# Redesigning an antibody Fv against a DUF503 domain-containing protein: what each mutation does at the interface

The target is the DUF503 domain-containing protein from a Myxococcales bacterium. Every structure and binding effect described here comes from structure-based prediction; nothing was measured.

Target sequence: MFVGVCRVDLGLHDNFSLKGKRSVVKRLIHRCRNRFNLAMNEVADNDNLTHAVIGFSVVGNDRAFVNSCINKIVDFIEIEAEGTLEHFTFEIENY

Starting antibody Fv, heavy chain then light chain, each numbered sequentially from its first residue: VH: QVQLQESGPGLVKPSETLSLTCTVSGGSLLRYNIHWTWIRQSPGKGLEWIGHIDRSRSTNYNPSLKSRLTISIDTSKTQFSLKLSSVTAADTAIYYCVRELGYSGINIWGQGTMVTVSS VL: DIQMTQSPSSLSASVGDRVTITCQASQDISDNFNWYQQKPGKAPKLLIYDADALYTGVPSRFSGSGSGTDFTFTISSLQPEDIATYFCQHFSLTGSAFGGGTKVEIK

The two are predicted to dock like this:
Amino acid sequence: MFVGVCRVDLGLHDNFSLKGKRSVVKRLIHRCRNRFNLAMNEVADNDNLTHAVIGFSVVGNDRAFVNSCINKIVDFIEIEAEGTLEHFTFEIENY
Amino acid sequence: QVQLQESGPGLVKPSETLSLTCTVSGGSLLRYNIHWTWIRQSPGKGLEWIGHIDRSRSTNYNPSLKSRLTISIDTSKTQFSLKLSSVTAADTAIYYCVRELGYSGINIWGQGTMVTVSS
Amino acid sequence: DIQMTQSPSSLSASVGDRVTITCQASQDISDNFNWYQQKPGKAPKLLIYDADALYTGVPSRFSGSGSGTDFTFTISSLQPEDIATYFCQHFSLTGSAFGGGTKVEIK
């Protein structure tokens, strides 16, 4: 069993309130959950107005499949986010 | 916003080398899983994928062009480039540079630049 | 190498008509497939990515469907501003291929 975990750093440089940030992050997470079988949440920097840290995980039987899923989700975030994808990192572990 | 702009000579003589540069603004060439890609479009032949380069300087080329083709990247100038040697009239086309997401395809196109191969 | 066969090569329709364009891949490509619009004298632009995902700002009259080898693009009600050439694309980590294009005109 392979589990992939990914951290995504979004820049929200035009955001002026925590309500605004929560809306942007909620919309992105909702879109991702509707399209992909994943677990996804905001995981750090919750009080930072201009930056969001989003974490997600995927599971599968094959390392290459999990790798493709992660990268397809990251590409979807690049396209759909109301902000800038600044950085991402991921790891895939066998369990 | 990421924007791409092609530059280079619009006229190239047969047997010479076509050389184009793409300048990328509003972003870095160093993002993982992005392919910096060249596409061309000729009348009657449509769109043709030429090849790409990534941040690690790994390349993939269209087999029909591979023997004449070099794509390179200059991260300090935020540019990537195309060289196609020994050109003929068949290489006359509009050349586009594009940002290709490795798992979702082309999402940003340059404006295109016309290159004519003529004596 | 994967070939993309796009049909028709051209079509003419009235404003308000439903327009359908198809692409067939020579092998199973899953949903690694996009649709582009190109207006005369301009670069192509993304309309639909990953077979059926509508790109931001694209009108809801545009849609895509399919997976594997058979893909369909639909304009539910053709508008005058939809005069363009439409292209399909298969993409992969090692290369891409395009369909031959479909020129859409208003009668």

## Heavy-chain CDR-H1 and CDR-H3

Step 1 uses the starting antibody as the template, meaning the best design so far. It combines heavy-chain R to L at position 31 with heavy-chain Y to E at position 103. In the template, R31 in CDR-H1 forms a salt bridge with target E78 and packs against E78 and L85. Y103 in CDR-H3 hydrogen-bonds to target N67, packs on S68, N71 and K72, and uses its backbone to hydrogen-bond K72 and D75. The binder with R31L and Y103E is predicted to underperform the template by a wide margin, so the template stays. The model doesn't place either new side chain reliably, so there are no new contacts to read. A likely reason is that leucine can't replace the charge facing E78, while glutamate gives up tyrosine's aromatic ring.

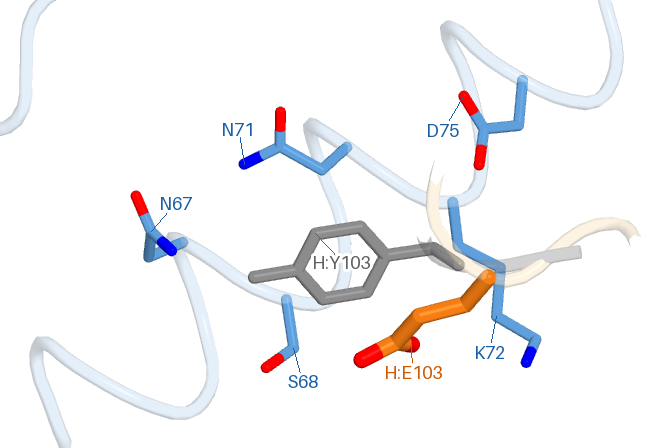
Heavy-chain Y103E laid onto the earlier design's pose, with the old side chain in gray, the new one in orange and target residues N67, S68, N71, K72 and D75 in blue. These views use one predicted model apiece and draw its polar contacts as dashes; the discussion ignores those that don't recur across predictions.

Step 2 pairs heavy-chain Y to F at position 103 with heavy-chain N to D at position 107, also in CDR-H3. Y103 has the contacts just described, and N107 only grazes target I79. It is Y103F with N107D that is being evaluated, and the resulting binder is predicted to be a far looser binder of the target than the template, which carries on unchanged. Neither new residue has a dependable modelled position. Phenylalanine keeps the ring but lacks the hydroxyl, and aspartate adds a negative charge near a greasy residue; either might contribute, and the pair can't be separated.

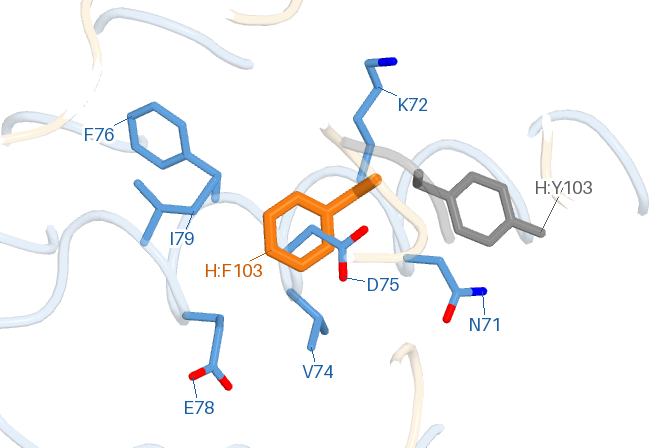
Heavy-chain Y103F laid onto the earlier design's pose, with target residues N71, K72, V74, D75, F76, E78 and I79.

Step 3 changes heavy-chain L to N at position 101 in CDR-H3 and light-chain T to R at position 56 in CDR-L2. L101 packs on target D75, E78 and I79, while T56 makes only slight contact with I79 and E80. Note re L101N with T56R: the prediction is a large loss of affinity for the target, and the template is kept. The new contacts are too uncertain to interpret. Asparagine is more polar than leucine, so it probably suits the I79 side of this contact less well.

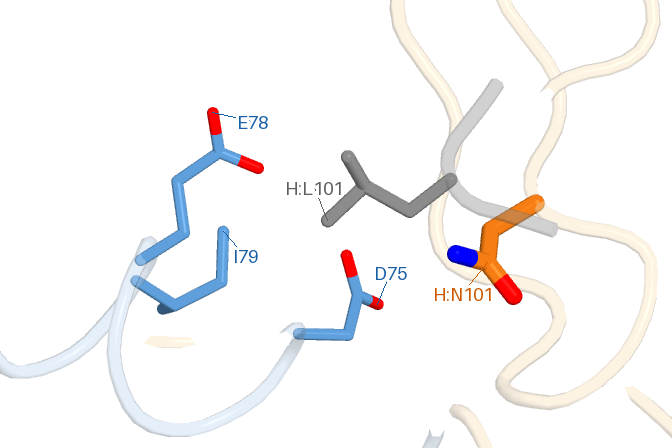
Heavy-chain L101N beside target residues D75, E78 and I79.

Step 4 takes heavy-chain R to A at position 99 in CDR-H3 together with light-chain Y to M at position 49, a framework residue. R99 packs on target E78 and forms a salt bridge with it. Y49 packs on F76 and I79 and hydrogen-bonds to E80. The binder with R99A and Y49M is expected to fall far short of the template, so neither mutation is carried forward. No trustworthy placement emerges for either side chain. Alanine has no charge to offer E78, and methionine has neither a ring nor a hydroxyl, so both swaps plausibly remove something useful.

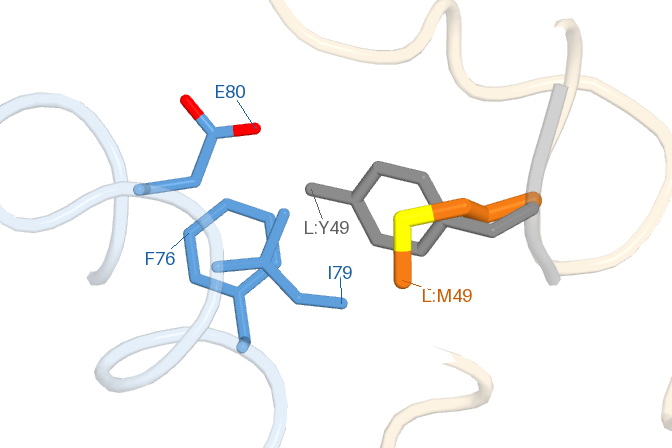
Light-chain Y49M laid onto the earlier design's pose, with target residues F76, I79 and E80.

## Light-chain CDR-L2 and its heavy-chain neighbor

Step 5 stays within CDR-L2, with light-chain A to N at position 53 and light-chain Y to F at position 55. A53 touches target R35 only lightly, and Y55 packs on I79. It is A53N with Y55F that is being evaluated, and the computed result is a much looser binder of the target than the template, which remains in place. The modelled contacts of N53 and F55 can't be relied on. These are modest changes in size, and the template's contacts don't explain so large a predicted drop.

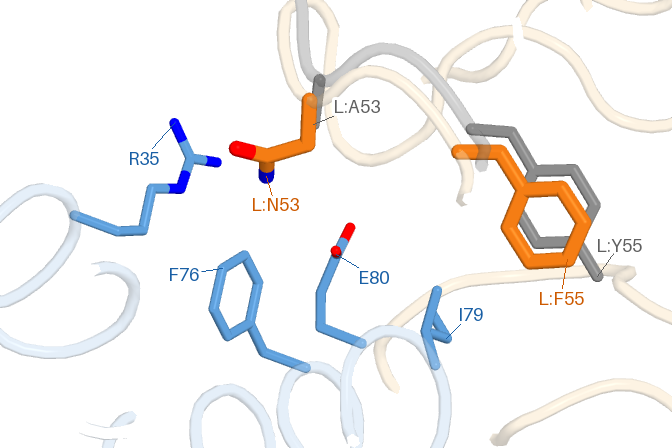
Light-chain A53N and Y55F, with target residues R35, F76, I79 and E80.

Step 6 joins heavy-chain S to G at position 104 in CDR-H3 with light-chain D to N at position 50 in CDR-L2. S104 packs on target D75 and hydrogen-bonds to it through its own backbone. D50 forms a salt bridge with K72, and its backbone hydrogen-bonds to R35. Note re S104G with D50N: affinity for the target is predicted to weaken severely, and the template holds. The new interface isn't resolved with any confidence. Asparagine is neutral, so losing the charge that pairs with K72 is one plausible cause; the glycine's share is unknown.

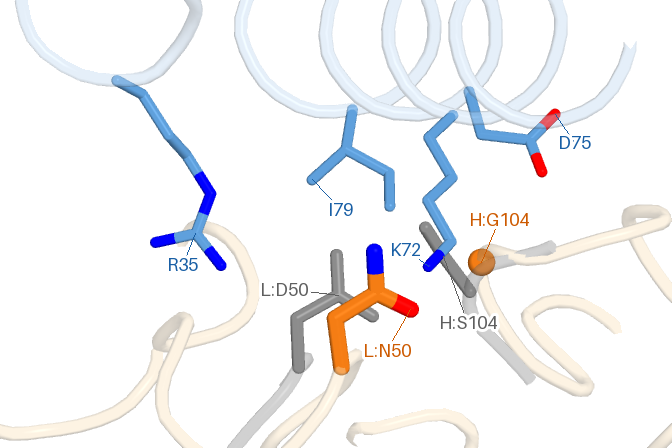
Heavy-chain S104G and light-chain D50N, with target residues R35, K72, D75 and I79.

## The heavy-chain arginines and CDR-H1

Step 7 combines heavy-chain R to K at position 99 with heavy-chain Y to L at position 103. The template's R99 has its salt bridge with target E78, and Y103 has its contacts along N67, S68, N71, K72 and D75. The binder with R99K and Y103L is predicted to do far worse than the template, so both positions stay as they were. Again the model settles on no reliable position for either residue. Lysine retains the positive charge, so charge alone doesn't account for the result; the loss of the aromatic ring at 103 is a reasonable suspect.

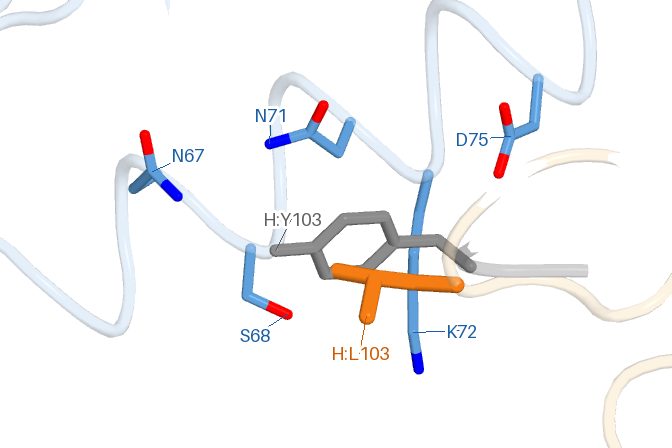
Heavy-chain Y103L beside target residues N67, S68, N71, K72 and D75.

Step 8 pairs heavy-chain R to K at position 31 with light-chain Y to D at position 49. R31 packs on target E78 and L85 and pairs its charge with E78, while Y49 packs on F76 and I79 and hydrogen-bonds to E80. It is R31K with Y49D that is being evaluated, and the resulting binder is modelled as far looser on the target than the template, which is retained. Where the new side chains end up is unclear. Aspartate brings a negative charge close to E80 and gives up the ring that packs on F76, so it may matter more than the charge-preserving lysine.

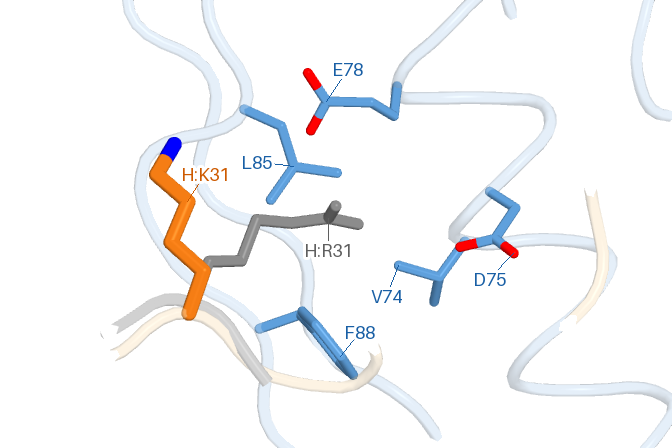
Heavy-chain R31K laid onto the earlier design's pose, with target residues V74, D75, E78, L85 and F88.

Step 9 alters two adjacent CDR-H1 residues: heavy-chain Y to R at position 32 and heavy-chain N to W at position 33. Y32 packs on target F88, and N33 hydrogen-bonds to N71. Note re Y32R with N33W: a steep loss of affinity for the target is predicted, and the template goes on as before. No new contact can be assigned with confidence. Tryptophan is much larger than asparagine, so crowding is a possible reason, though the effect of the arginine can't be separated from it.

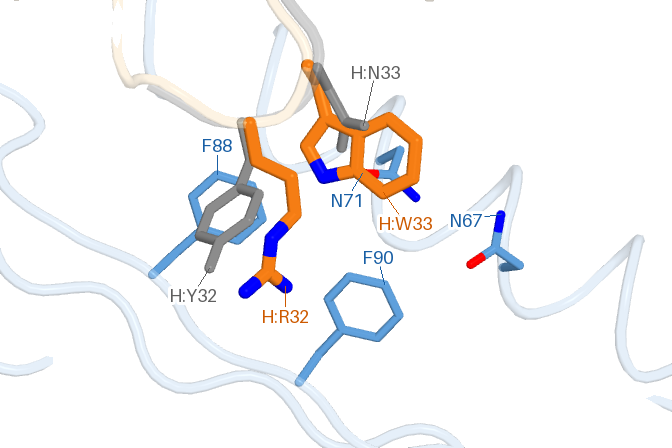
Heavy-chain Y32R and N33W laid onto the earlier design's pose, with target residues N67, N71, F88 and F90.

## Heavy-chain CDR-H1 with light-chain CDR-L1

Step 10 brings together heavy-chain Y to T at position 32 and light-chain D to Q at position 31 in CDR-L1. Y32 packs on target F88, and D31 forms a salt bridge with K72. The binder with Y32T and D31Q is predicted to outbind the template, so it becomes the new template with both mutations carried forward. T32 now makes only slight contact with F88, and Q31 lies lightly against R35 and K72. The contacts at these two positions shrink, so they don't explain the gain. One inference is that the salt bridge from D31 is dispensable because light-chain D50 also pairs with K72.

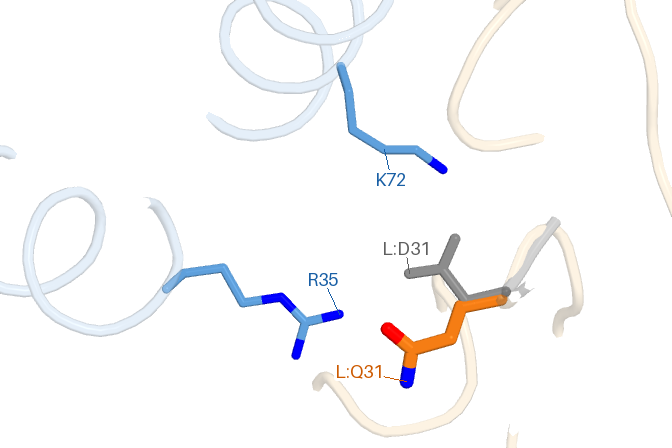
Light-chain D31Q, with target residues R35 and K72.

## The center of heavy-chain CDR-H3

Step 11 puts heavy-chain L to Q at position 101 and heavy-chain S to R at position 104 into the new template. L101 packs on target D75, E78 and I79; S104 packs on D75 and makes a backbone hydrogen bond to it. It is L101Q with S104R that is being evaluated, and the prediction is a far looser binder of the target than the template, which therefore stands. The modelled placement of both residues is unreliable. Glutamine is polar where leucine was greasy, and arginine is far bulkier than serine; either could disturb this region.

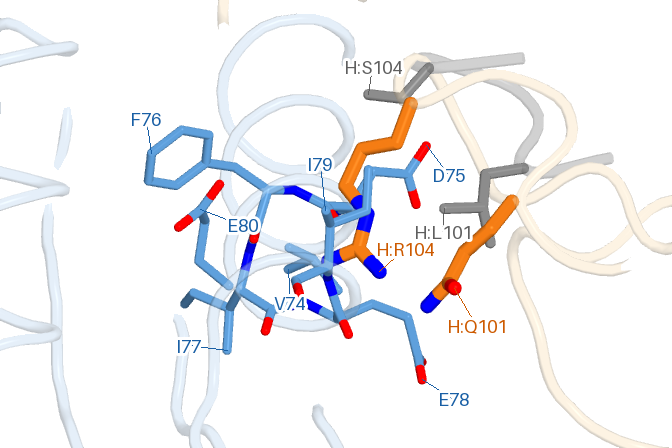
Heavy-chain L101Q and S104R laid onto the earlier design's pose, with target residues V74, D75, F76, I77, E78, I79 and E80.

Step 12 tests heavy-chain Y to S at position 103 with heavy-chain S to K at position 104. In the current template Y103 packs on target S68, N71 and K72, with backbone hydrogen bonds to K72 and D75, and S104 still sits against D75. Note re Y103S with S104K: affinity for the target is expected to drop sharply, and the template is unchanged. The contacts of S103 and K104 can't be read. Serine is too small to replace tyrosine's packing, while lysine's positive charge next to D75 evidently brings no net predicted benefit in this pair.

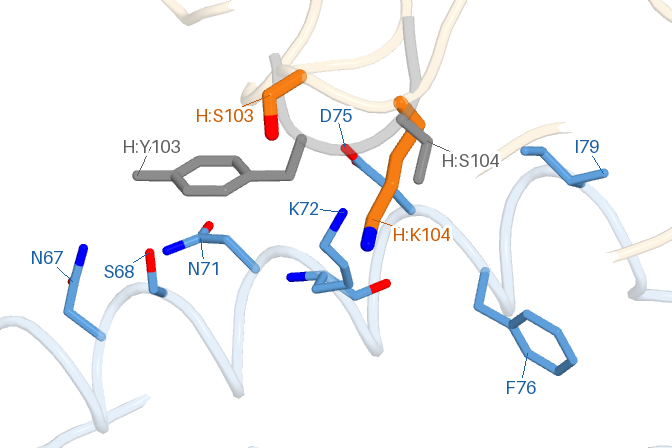
Heavy-chain Y103S and S104K laid onto the earlier design's pose, with target residues N67, S68, N71, K72, D75, F76 and I79.

Step 13 joins heavy-chain L to E at position 101 with heavy-chain Y to R at position 103. L101 covers target D75, E78 and I79, and Y103 covers S68, N71 and K72. The binder with L101E and Y103R is predicted to be greatly outperformed by the template, which is kept. Neither replacement has a credible modelled position. Charge repulsion is a likely cause, since glutamate would sit near D75 and E78, and arginine near K72.

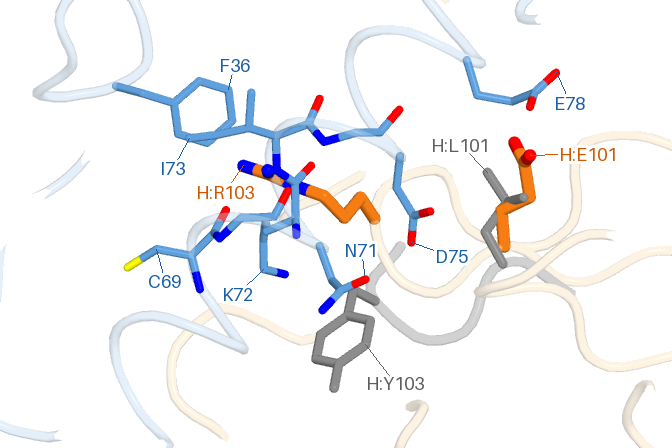
Heavy-chain L101E and Y103R laid onto the earlier design's pose, with target residues F36, C69, I70, N71, K72, I73, V74, D75 and E78.

## Across both chains

Step 14 combines heavy-chain R to S at position 31 with light-chain Y to D at position 49. R31 has its salt bridge with target E78, and Y49 packs on F76, I79 and E80 and hydrogen-bonds to E80. It is R31S with Y49D that is being evaluated, and the resulting binder is computed to hold the target far more loosely than the template, so neither mutation is kept. Here the new contacts can be described. S31 makes only slight contact with E78 and L85, and D49 forms a salt bridge with R35. Light-chain D50 and D52, however, lose their own contacts with R35. Heavy-chain T32, N33 and I34 pick up contacts with F88, D75 and E78 respectively. The new salt bridge probably replaces existing R35 contacts more than it adds to them.

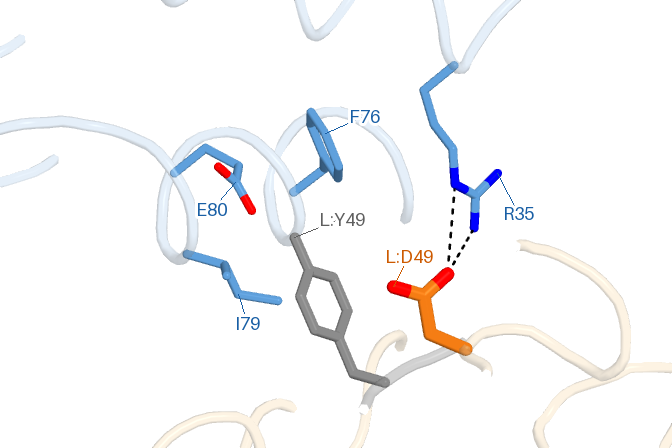
Light-chain Y49D, with target residues R35, F76, I79 and E80.

Step 15 places tyrosine on both chains: heavy-chain S to Y at position 104 and light-chain D to Y at position 50. S104 contacts target D75, and D50 pairs with K72 while its backbone hydrogen-bonds to R35. Note re S104Y with D50Y: the forecast is a severe weakening of affinity for the target, and the template remains. The model gives no firm account of either tyrosine. Both are much larger than what they replace, and Y50 lacks the negative charge that suits K72.

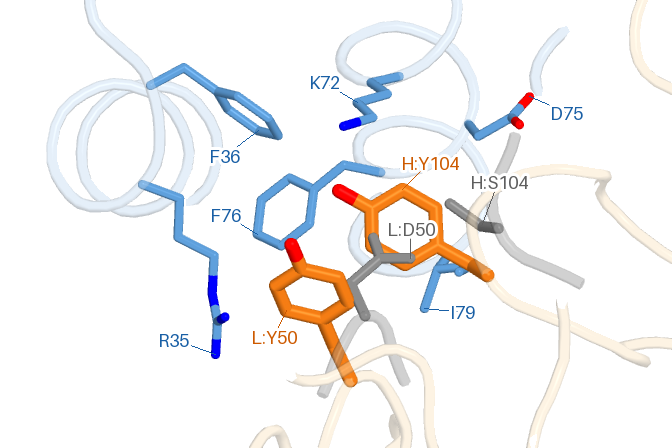
Heavy-chain S104Y and light-chain D50Y, with target residues R35, F36, K72, D75, F76 and I79.

Step 16 changes heavy-chain T to H at position 32 and returns to heavy-chain Y to F at position 103. T32 barely reaches target F88; Y103 packs on S68, N71 and K72 and hydrogen-bonds through its backbone to K72 and D75. The binder with T32H and Y103F is predicted to trail the template badly, so the template survives. The new contacts are again uncertain. Losing the hydroxyl at 103 may play a part, but the template shows no side-chain hydrogen bond there, so the contacts leave the result unexplained.

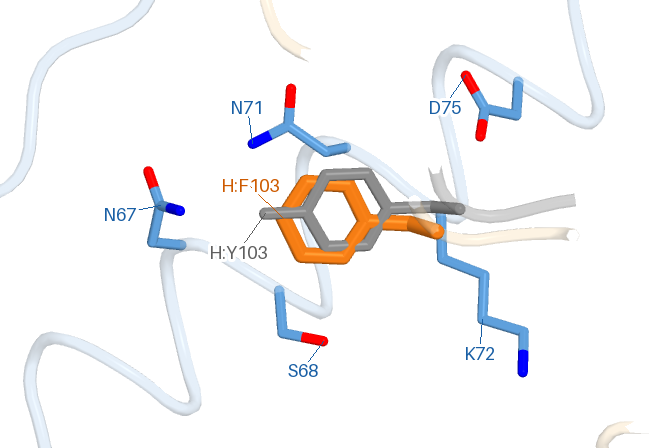
Heavy-chain Y103F beside target residues N67, S68, N71, K72 and D75.

## Heavy-chain CDR-H1 with light-chain CDR-L2

Step 17 pairs heavy-chain N to G at position 33 with light-chain A to L at position 53. N33 hydrogen-bonds to target N71, and A53 only brushes R35. It is N33G with A53L that is being evaluated, and the resulting binder is predicted to be tighter on the target than the template, so both mutations are carried forward. G33 has no steady contact with the target, while L53 packs on R35 and F76. Heavy-chain T32 now packs on F88, and R99 no longer packs on E78. The larger, greasy leucine plausibly helps by covering F76, though the glycine came with it and its share is unknown.

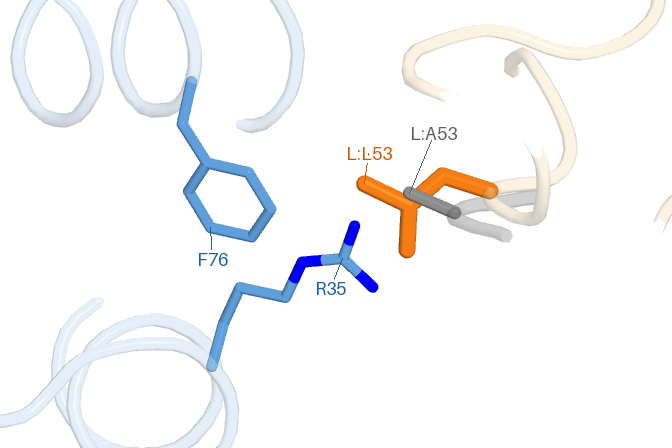
Light-chain A53L, with target residues R35 and F76.

## The overall best design

The best design is the product of step 17. It carries heavy-chain Y32T and N33G and light-chain D31Q and A53L, and is predicted to bind far more tightly than the starting antibody. Its modelled interface is held with moderate confidence.

Best design, heavy chain then light chain: VH: QVQLQESGPGLVKPSETLSLTCTVSGGSLLRTGIHWTWIRQSPGKGLEWIGHIDRSRSTNYNPSLKSRLTISIDTSKTQFSLKLSSVTAADTAIYYCVRELGYSGINIWGQGTMVTVSS VL: DIQMTQSPSSLSASVGDRVTITCQASQDISQNFNWYQQKPGKAPKLLIYDADLLYTGVPSRFSGSGSGTDFTFTISSLQPEDIATYFCQHFSLTGSAFGGGTKVEIK

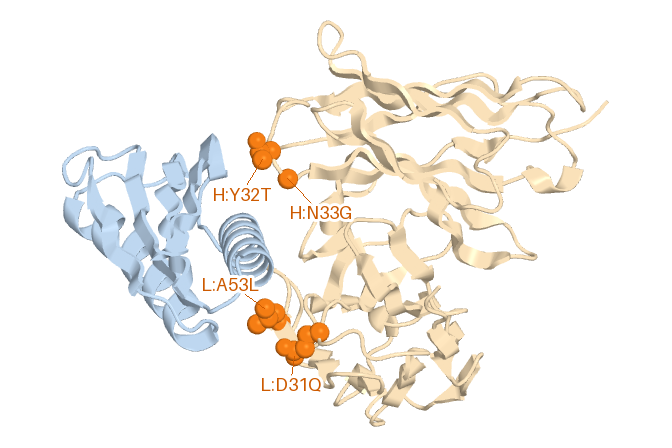
The whole final complex, with the target in pale blue, the binder in pale orange and the side chains that differ from the start as orange spheres.

## What this target wants from a binder

The predictions favor matching charge to each side of the site. Target E78 is met by heavy-chain R31 and R99, and no replacement tried at either position is predicted to help, including lysine. Target R35 and K72 are met by light-chain D50 and D52. Replacing D50 with asparagine or tyrosine coincides with large predicted losses, whereas D52 was never varied. A negative charge at light-chain position 31 appears unnecessary, since glutamine there is part of an improved pair.

In the center, the predictions favor a greasy leucine at heavy-chain 101, a tyrosine at 103 and a small serine at 104. Polar or acidic residues at 101, every replacement tried at 103, and glycine or larger residues at 104 all belong to pairs that fare far worse. On the light chain, Y49 fits against F76, I79 and E80, and neither methionine nor aspartate is a promising substitute. Y55 is best left alone on present evidence, and leucine at 53 looks better suited than asparagine to the surface by R35 and F76.

Heavy-chain positions 32 and 33 seem to prefer modest side chains: threonine and glycine appear in the improved pairs, while arginine, histidine and tryptophan appear in poor ones. All these mutations were tested in pairs, so each lesson about a single position is a lead to check on its own, not a settled rule.